# A nanobody interface on a DUF6894 family protein

The target was a DUF6894 family protein from Microvirga, or possibly one domain of it.

Target sequence: MRYYFNLTNGEVAIRDEEGVDVSDIQMAMIYALEVVEELRAEDSTNSELWRGWRLEIVDAAGRMVQSIPLEAPSVQ

The binder was a nanobody, numbered here sequentially along its chain rather than by an antibody scheme.

Starting sequence: QVQLQESGGGLVQAGGSLRLSCAASGSIAEIRVLTWYRQAPGKQREWVATMTSSLITFYASSVEGRFTLSRDNAKNTVYLQMNSLKPEDTAVYYCNLFRGRQEYWGQGTQVTVSS

Backbone model:
Amino acid sequence: MRYYFNLTNGEVAIRDEEGVDVSDIQMAMIYALEVVEELRAEDSTNSELWRGWRLEIVDAAGRMVQSIPLEAPSVQ
Amino acid sequence: QVQLQESGGGLVQAGGSLRLSCAASGSIAEIRVLTWYRQAPGKQREWVATMTSSLITFYASSVEGRFTLSRDNAKNTVYLQMNSLKPEDTAVYYCNLFRGRQEYWGQGTQVTVSS
């Protein structure tokens, strides 16, 4: 099944137009975690760059099936 | 390209322990997310456990409390410590990761738990 992995902060959207074919939603979630970890690692600073951003998993019908915040958990 | 190699499988009595290893090599500087799957004869492949880069781990309910993920970054290796093994844990165990949009699988290591 093909899933799409879009980034958004509620105002700006970066859409994945290619998508990834994976066996099921669990595999889509695993790929999404790889994307999130890659994005967090690209900047040696912490998740402040990604405050308010989320990765949204969207199916081929355009339905959002999962959403993962890019901001890492932190102590307030 | 990335290559994954599992090791550490074998035959063990119920209640015993094994430690599986998944070593990553090739065009990969670090493991970010690594997943273990298993497949028993005549069954579909099932998810077992996932490790993320910051030591966040997820386990299938059937193995939680018995299996533990850990990693050695210097060896680019993730370990699956399997304790209190049961006959239903008998399967070929595979590790899997994504790099870019490409999915990579190891060849698998056999775990056999005798009753």
């Amino acid at each position: 099944m093909r899933y799409y992995f879009n980034l958004t902060n509620g105002e700006v959207a970066i859409r994945d137009e290619e998508g990834v074919d994976v066996s099921d939603i669990q595999m889509a979630m695993i790929y999404a975690l790889e994307v999130v970890e890659e994005l967090r690692a690209e900047d040696s600073t912490n998740s402040e760059l990604w405050r308010g951003w989320r990765l949204e998993i969207v199916d081929a019908a355009g339905r959002m099936v999962q959403s993962i915040p890019l901001e890492a958990p932190s102590v307030q | 390209q990335v290559q994954l190699q599992e090791s550490g499988g074998g035959l063990v009595q119920a209640g015993g322990s094994l430690r599986l290893s998944c070593a990553a090599s090739g065009s990969i500087a670090e493991i970010r997310v690594l997943t273990w799957y298993r497949q028993a004869p005549g069954k579909q492949r099932e998810w077992v456990a996932t490790m993320t880069s910051s030591l966040i781990t997820f386990y299938a309910s059937s193995v939680e409390g018995r299996f533990t993920l850990s990693r050695d970054n210097a060896k680019n290796t993730v370990y699956l410590q399997m304790n209190s093994l049961k006959p239903e844990d008998t399967a070929v165990y595979y590790c899997n990761l994504f790099r870019g949009r490409q999915e990579y699988w190891g060849q698998g290591t056999q775990v056999t738990v005798s009753s």

The target's site combined a helical face, bearing hydrophobic Met27, Ile30 and Tyr31 and acidic Glu34, Glu37 and Glu38, with a neighbouring loop and strand from Asp16 to Asp24. All structures and binding effects were computed rather than measured, and they could be mistaken. Every mutation was made in the binder, each step starting from the best design so far.

## The binder's loops against the helix

Step 1 was T35S + G100L. Thr35 in CDR1 had packed against the target's Ile30, and Gly100 in CDR3 had grazed its Tyr31. The predicted outcome was a large loss of binding. No reliable pose emerged, perhaps because leucine needed room or a backbone shape available only to glycine.

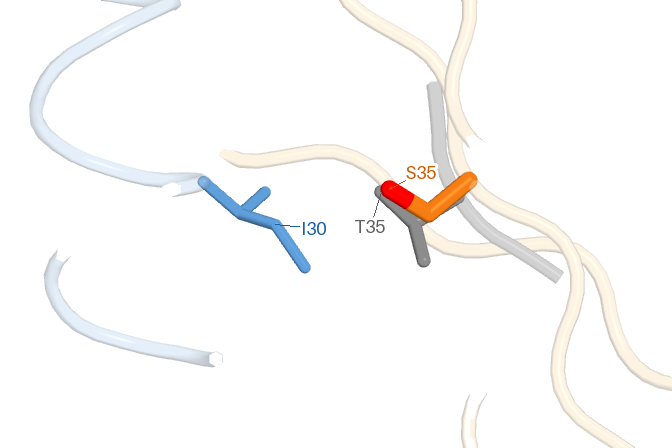
T35S beside the target's Ile30, with the old side chain gray, the new one orange and target residues blue. Here and below, any dashes link polar atoms that lie close in one sampled model; the description keeps to bonds found in a majority of the models.

Step 2 was R32F + S53Y + F98Y + E103W. Arg32 had formed a salt bridge with the target's Glu34, and Ser53 a hydrogen bond with its Glu37. Phe98 had covered the target's Val22, Met27, Ile30, Tyr31 and Glu34, while Glu103 lay against its Met27. This binder was predicted to fall far short of the best design so far. It had no dependable pose, plausibly because aromatic rings crowded the interface while a charge pair disappeared.

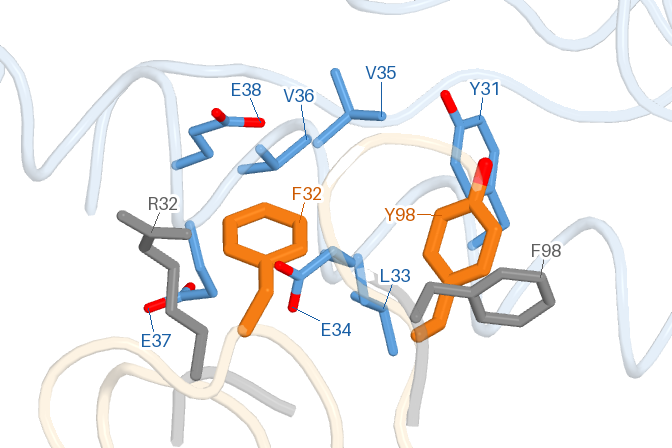
F98Y and R32F laid onto the earlier pose, near the target's Tyr31, Glu34, Glu37 and Glu38.

Step 3 was T35S + I56V, pairing the residue against the target's Ile30 with a CDR2 residue that had no steady contact. For this variant, predicted binding improved, and both mutations were carried forward. Ser35 only brushed Ile30, Val56 remained unengaged, and the binder's Asn96 gained packing against the target's Met27. Dropping a methyl group may have let the surfaces settle together. The result also suggested that G100L had been the problem in step 1.

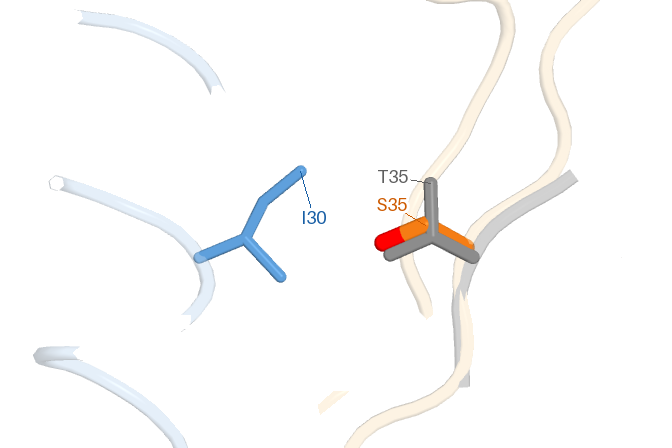
T35S next to the target's Ile30.

## CDR3 over the loop, strand and helix

Step 4 was G100I + R101K. Gly100 had skimmed the target's Tyr31. Arg101 had made salt bridges to the target's Asp16 and Glu18, packed on its Val20 and hydrogen-bonded to its Gly19 backbone. With these mutations, the modelled complex was far weaker. No convincing pose remained. Lysine keeps the charge but lacks arginine's broad array of hydrogen-bond donors, and isoleucine may have strained the loop.

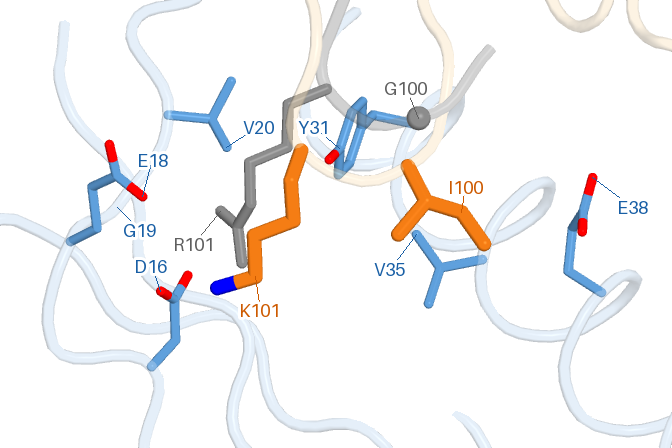
R101K and G100I near the target's Asp16, Glu18, Gly19, Val20 and Tyr31.

Step 5 was F98Y + R99K + G100Y + E103D. Phe98 had covered the target's hydrophobic patch, Arg99 had paired with its Glu34, Gly100 had grazed its Tyr31, and Glu103 had touched its Met27. The computed result was a steep loss of binding. The pose was unresolved, so the cause was unclear, though a bulky residue had again replaced Gly100.

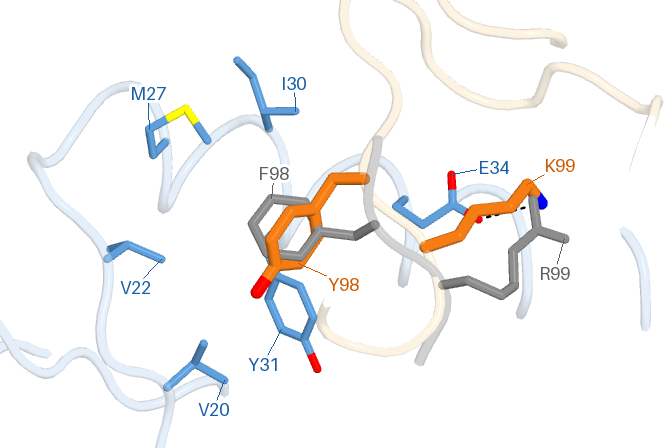
F98Y and R99K near the target's Val22, Met27, Tyr31 and Glu34.

Step 6 was N96D + F98Y, changing two residues that both packed against the target's Met27. This binder was predicted to perform far below the best design so far. No trustworthy pose was found. Burying either a carboxylate or a hydroxyl against a hydrophobic surface would probably be costly.

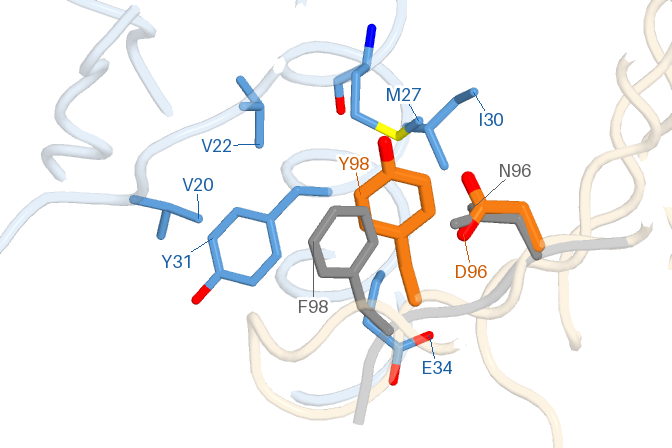
F98Y and N96D laid onto the earlier pose, around the target's Val22, Met27 and Ile30.

Step 7 was T50S + T52N + F98Y + R101N. Thr50 had lightly touched the target's Ile30, and Thr52 its Leu33 and Glu37. Phe98 had occupied the hydrophobic patch, and Arg101 the acidic loop. Predicted binding deteriorated sharply. The pose shifted, with Tyr98 hydrogen-bonding to the target's Asp21 backbone and Asn101 to its Tyr31. These bonds apparently could not replace the lost salt bridges to Asp16 and Glu18, or the binder's lost backbone bond from Val33 to the target's Glu34.

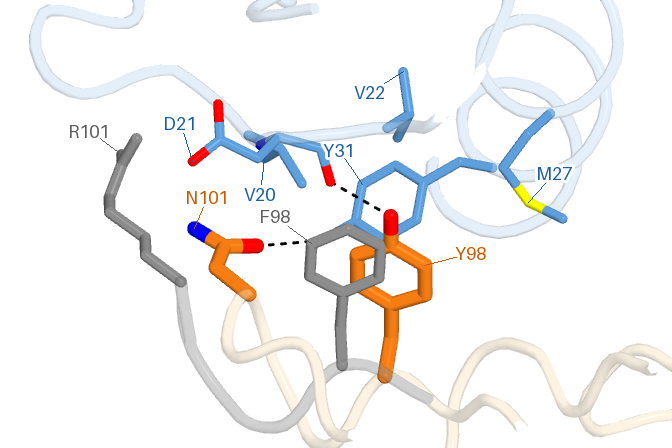
F98Y and R101N near the target's Val20, Asp21 and Tyr31, with the old binder laid onto the new pose.

Step 8 was S53L + N96T + F98M + Q102K. Ser53 had by then only brushed the target's Glu37, Asn96 and Phe98 had shared its Met27, and Gln102 had no steady partner. When these were introduced, the modelled complex was tighter, and all were kept. Leu53 packed on Glu37, Thr96 on Met27, and Met98 on Val22, Met27 and Tyr31. The binder's Ser35 now packed on the target's Ile30, while its Tyr37 and Glu103 gained hydrogen bonds to the target's Asp24 and Ser23 backbone, respectively. Flexible methionine may have allowed closer seating, but no mutation could be credited alone.

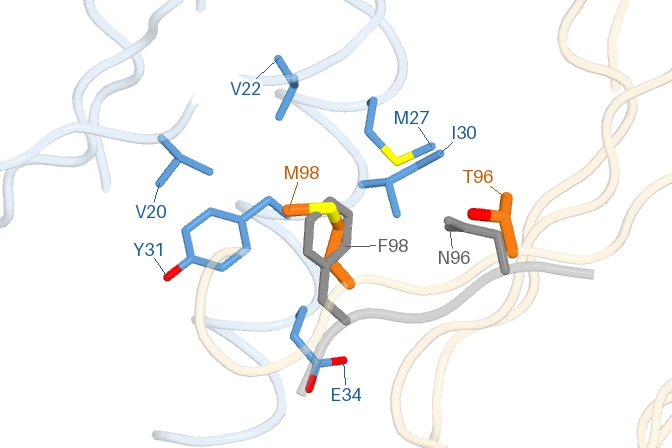
F98M and N96T near the target's Val22, Met27, Ile30 and Tyr31.

## The hydrophobic patch and the interface rim

Step 9 was R32S + M98E. Arg32 had lain along the target's Glu34, Glu37 and Glu38, and Met98 on its Val22, Met27 and Tyr31. The predicted outcome was a severe loss of binding. There was no reliable pose, probably because the changes removed a positive charge facing acids and placed a negative one on a hydrophobic patch.

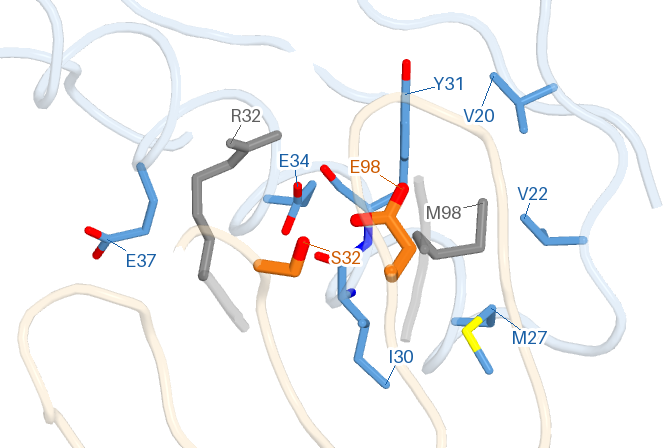
M98E and R32S laid onto the earlier pose, near the target's Val22, Met27, Tyr31, Glu34 and Glu37.

Step 10 was I28D + F58D. Ile28 in CDR1 had no steady contact, and Phe58 in CDR2 had just reached the target's Leu33. This binder was predicted to outperform the best design so far, and it took that place. Neither aspartate made a lasting contact with the target, so the contacts did not explain the gain.

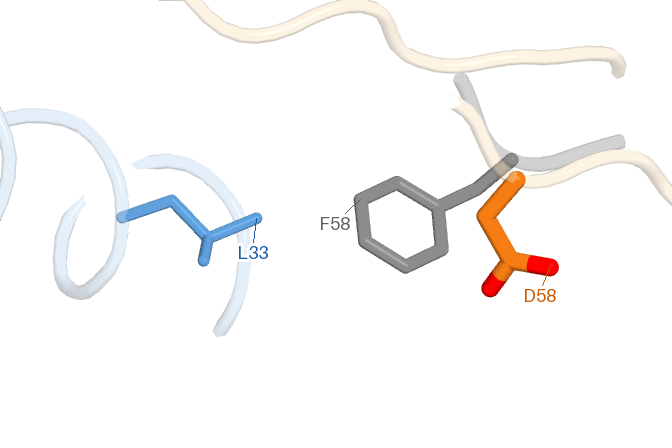
F58D near the target's Leu33.

Step 11 was S35T + L53S + D58Y + M98F. Ser35 had packed on the target's Ile30, Leu53 had grazed its Glu37, Asp58 had been free, and Met98 had covered the hydrophobic patch. Predicted binding deteriorated greatly. Phe98 added contact with Ile30 and Ser53 hydrogen-bonded to Glu37, but the binder's Arg32 lost its packing on the target's Glu37, as did its Arg101 on Tyr31. Extra bulk at the centre may have disturbed both arginines.

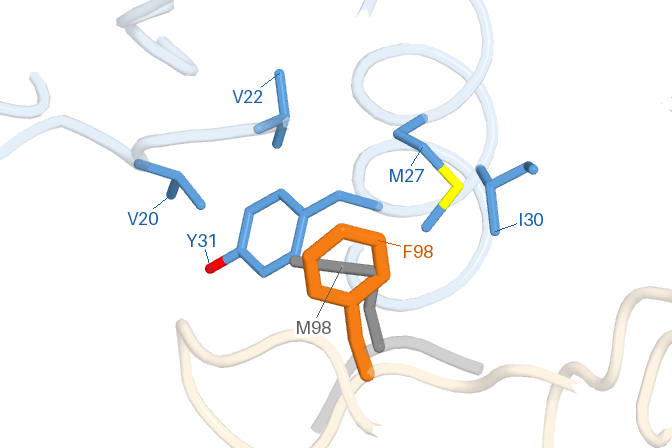
M98F against the target's Val22, Met27, Ile30 and Tyr31.

Step 12 was E30D + M98V. Glu30 in CDR1 had no steady partner, while Met98 had touched the target's Val22, Met27 and Tyr31. The modelled complex was about as tight as before, and the mutations were not kept. Val98 lay against the target's Ile30, Tyr31 and Glu34. The binder's Thr96 and Arg101 lost some packing, perhaps offset by new hydrogen bonds from its Tyr37 to the target's Met27 backbone and its Ser54 to the target's Arg40.

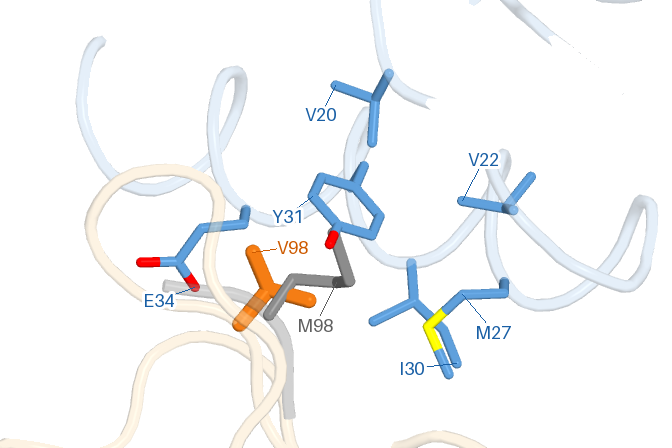
M98V near the target's Met27, Ile30, Tyr31 and Glu34.

Step 13 was M98L + E103T. Met98 had covered the patch, and Glu103 had hydrogen-bonded to both the side chain and backbone of the target's Ser23 while packing on its Met27. The computed outcome was a large loss of binding. Leu98 still reached Met27, Ile30 and Tyr31, but Thr103 made no steady contact, and the bond from the binder's Tyr37 to the target's Asp24 vanished. Threonine was probably too short to hold this edge, although leucine may have contributed.

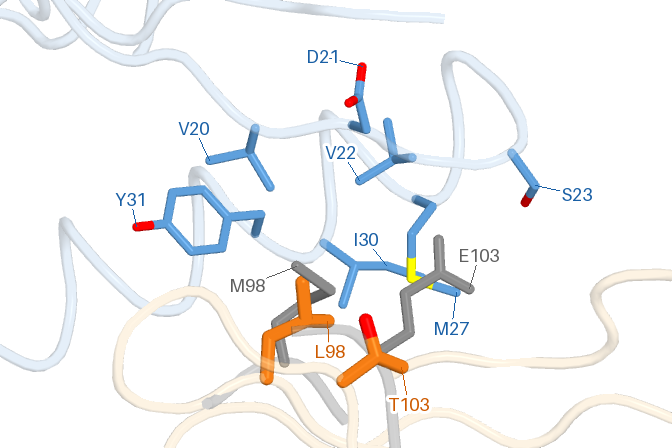
M98L and E103T near the target's Ser23, Met27, Ile30 and Tyr31.

Step 14 was L55G + M98V, combining an uninvolved CDR2 residue with the methionine on the patch. This binder was predicted to roughly match the best design so far, which stayed in place. Val98 again moved toward the target's Ile30 and Glu34, and Gly55 made no steady contact. With step 12, this suggested that position 98 tolerated a smaller hydrophobic side chain.

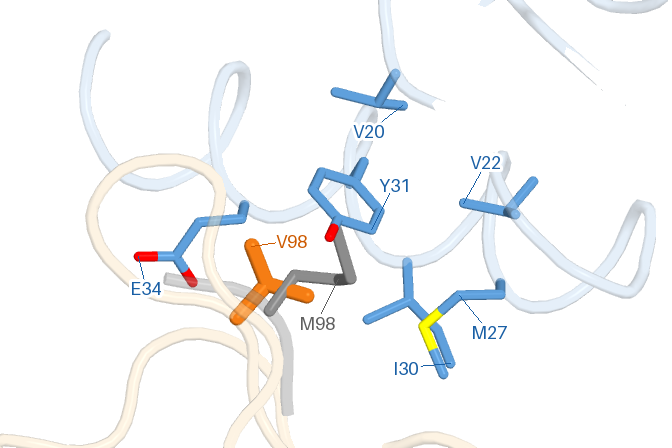
M98V beside the target's Ile30, Tyr31 and Glu34.

## Position 35 and the CDR2 edge

Step 15 was S35L + S54P. Ser35 had packed on the target's Ile30, and Ser54 had hydrogen-bonded to its Glu37. Predicted binding fell steeply. Leu35 spread across the target's Gln26, Met27 and Ile30, but Pro54 lost contact, and the binder's Arg32 lost its salt bridge to the target's Glu34. Leucine may have wedged the surfaces apart, while proline had no hydrogen bond to donate.

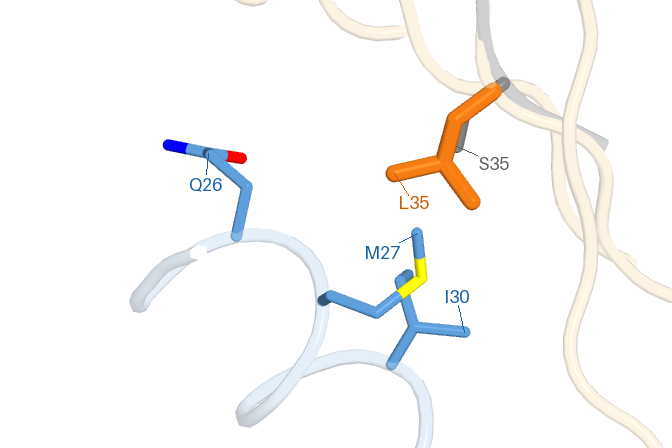
S35L near the target's Gln26, Met27 and Ile30, with the old binder laid onto the new pose.

Step 16 was S35T + S54R + R99Q + R101Y. The serines had met the target's Ile30 and Glu37, while Arg99 had paired with its Glu34 and Arg101 with its Asp16 and Glu18. With these changes, the modelled complex was much weaker. No dependable pose survived, plausibly because a new arginine in CDR2 could not replace the well-placed ones in CDR3.

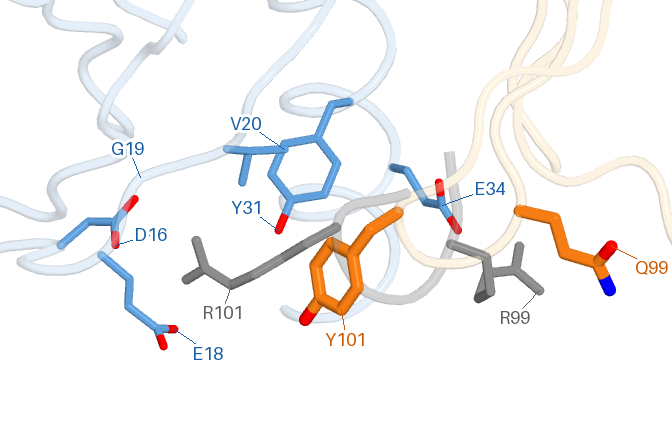
R101Y and R99Q near the target's Asp16, Glu18, Tyr31 and Glu34.

Step 17 was S54N + V56L + T96F + R99V. Ser54 had bonded to the target's Glu37, Val56 had brushed its Pro73, Thr96 had packed on its Met27, and Arg99 had paired with its Glu34. The predicted result was a large loss of binding. Asn54 and Val99 kept only glancing contacts, and Leu56 no steady one. Phe96 packed on Met27 and Ile30 but seemed to displace the binder's Tyr37 and Met98 from Met27.

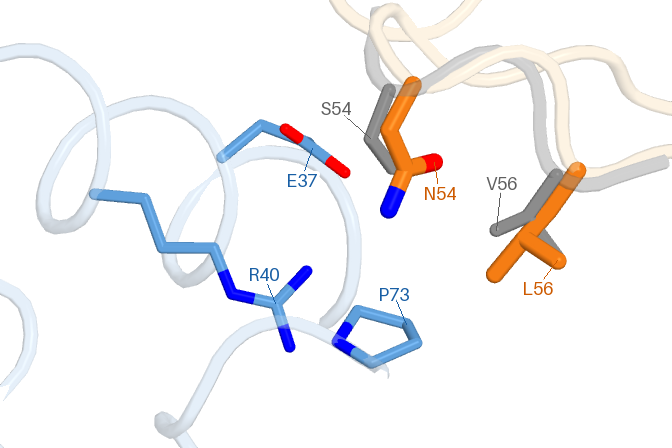
S54N and V56L near the target's Glu37, Arg40 and Pro73.

Step 18 was S35T + L53S, at residues that had packed on the target's Ile30 and grazed its Glu37. This binder was predicted to underperform the best design so far. Thr35 still packed on Ile30 and Ser53 bonded to Glu37, but the binder's Ser54 lost its own bond to that glutamate, and its Tyr37 lost the bond to the target's Asp24. The added methyl may have altered the seating. The steeper loss in step 11 suggested a further cost from D58Y, M98F or both.

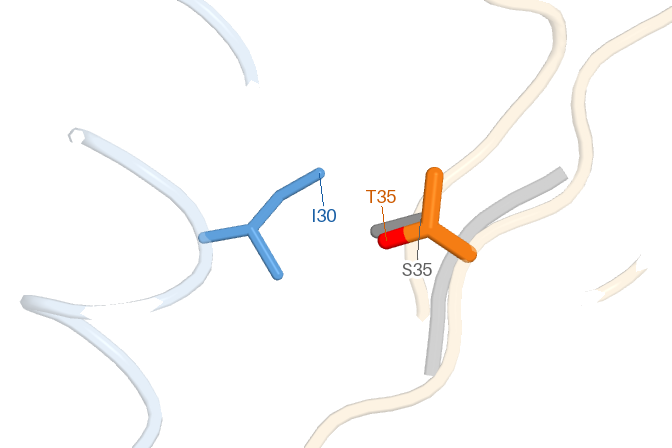
S35T against the target's Ile30.

## The whole interface

The best design overall came from step 10 and carried I28D + T35S + S53L + I56V + F58D + N96T + F98M + Q102K. It was predicted to bind far better than the starting nanobody, with a confidently modelled interface.

Final sequence: QVQLQESGGGLVQAGGSLRLSCAASGSDAEIRVLSWYRQAPGKQREWVATMTLSLVTDYASSVEGRFTLSRDNAKNTVYLQMNSLKPEDTAVYYCTLMRGRKEYWGQGTQVTVSS

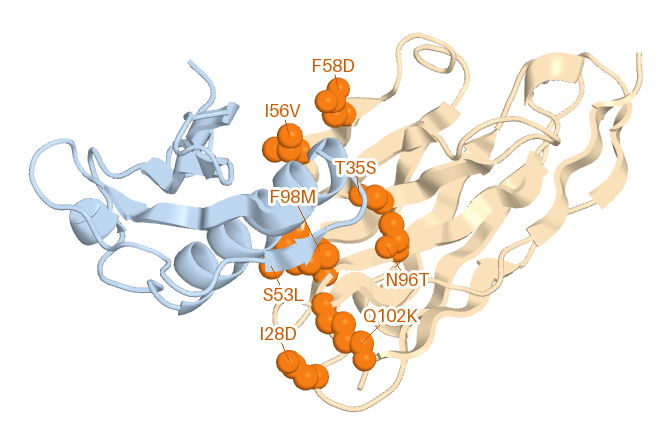
The final complex, with the target pale blue, the binder pale orange and side chains that differ from the start as orange spheres.

Because mutations came in groups, the preferences at single positions remained inferences. The predictions favored binder arginines at 32 and 99 for the target's Glu34, and at 101 for its Asp16 and Glu18. Over the target's Val22, Met27, Ile30 and Tyr31, they favored modest side chains: serine at 35, threonine at 96, and methionine or valine at 98. At the edges, they favored keeping the binder's Tyr37, Ser54 and Glu103 as hydrogen-bond partners for the target's Asp24, Glu37 and Ser23, with framework Trp47 and Trp105 packed on its Gln26 and Met27.

The predictions argued against replacing those arginines, enlarging the binder's Gly100, adding bulk at 35 or 96, placing acids on the hydrophobic patch, or using tyrosine at 98. Extra packing at one position was generally disfavored when it came with the loss of surrounding salt bridges and hydrogen bonds.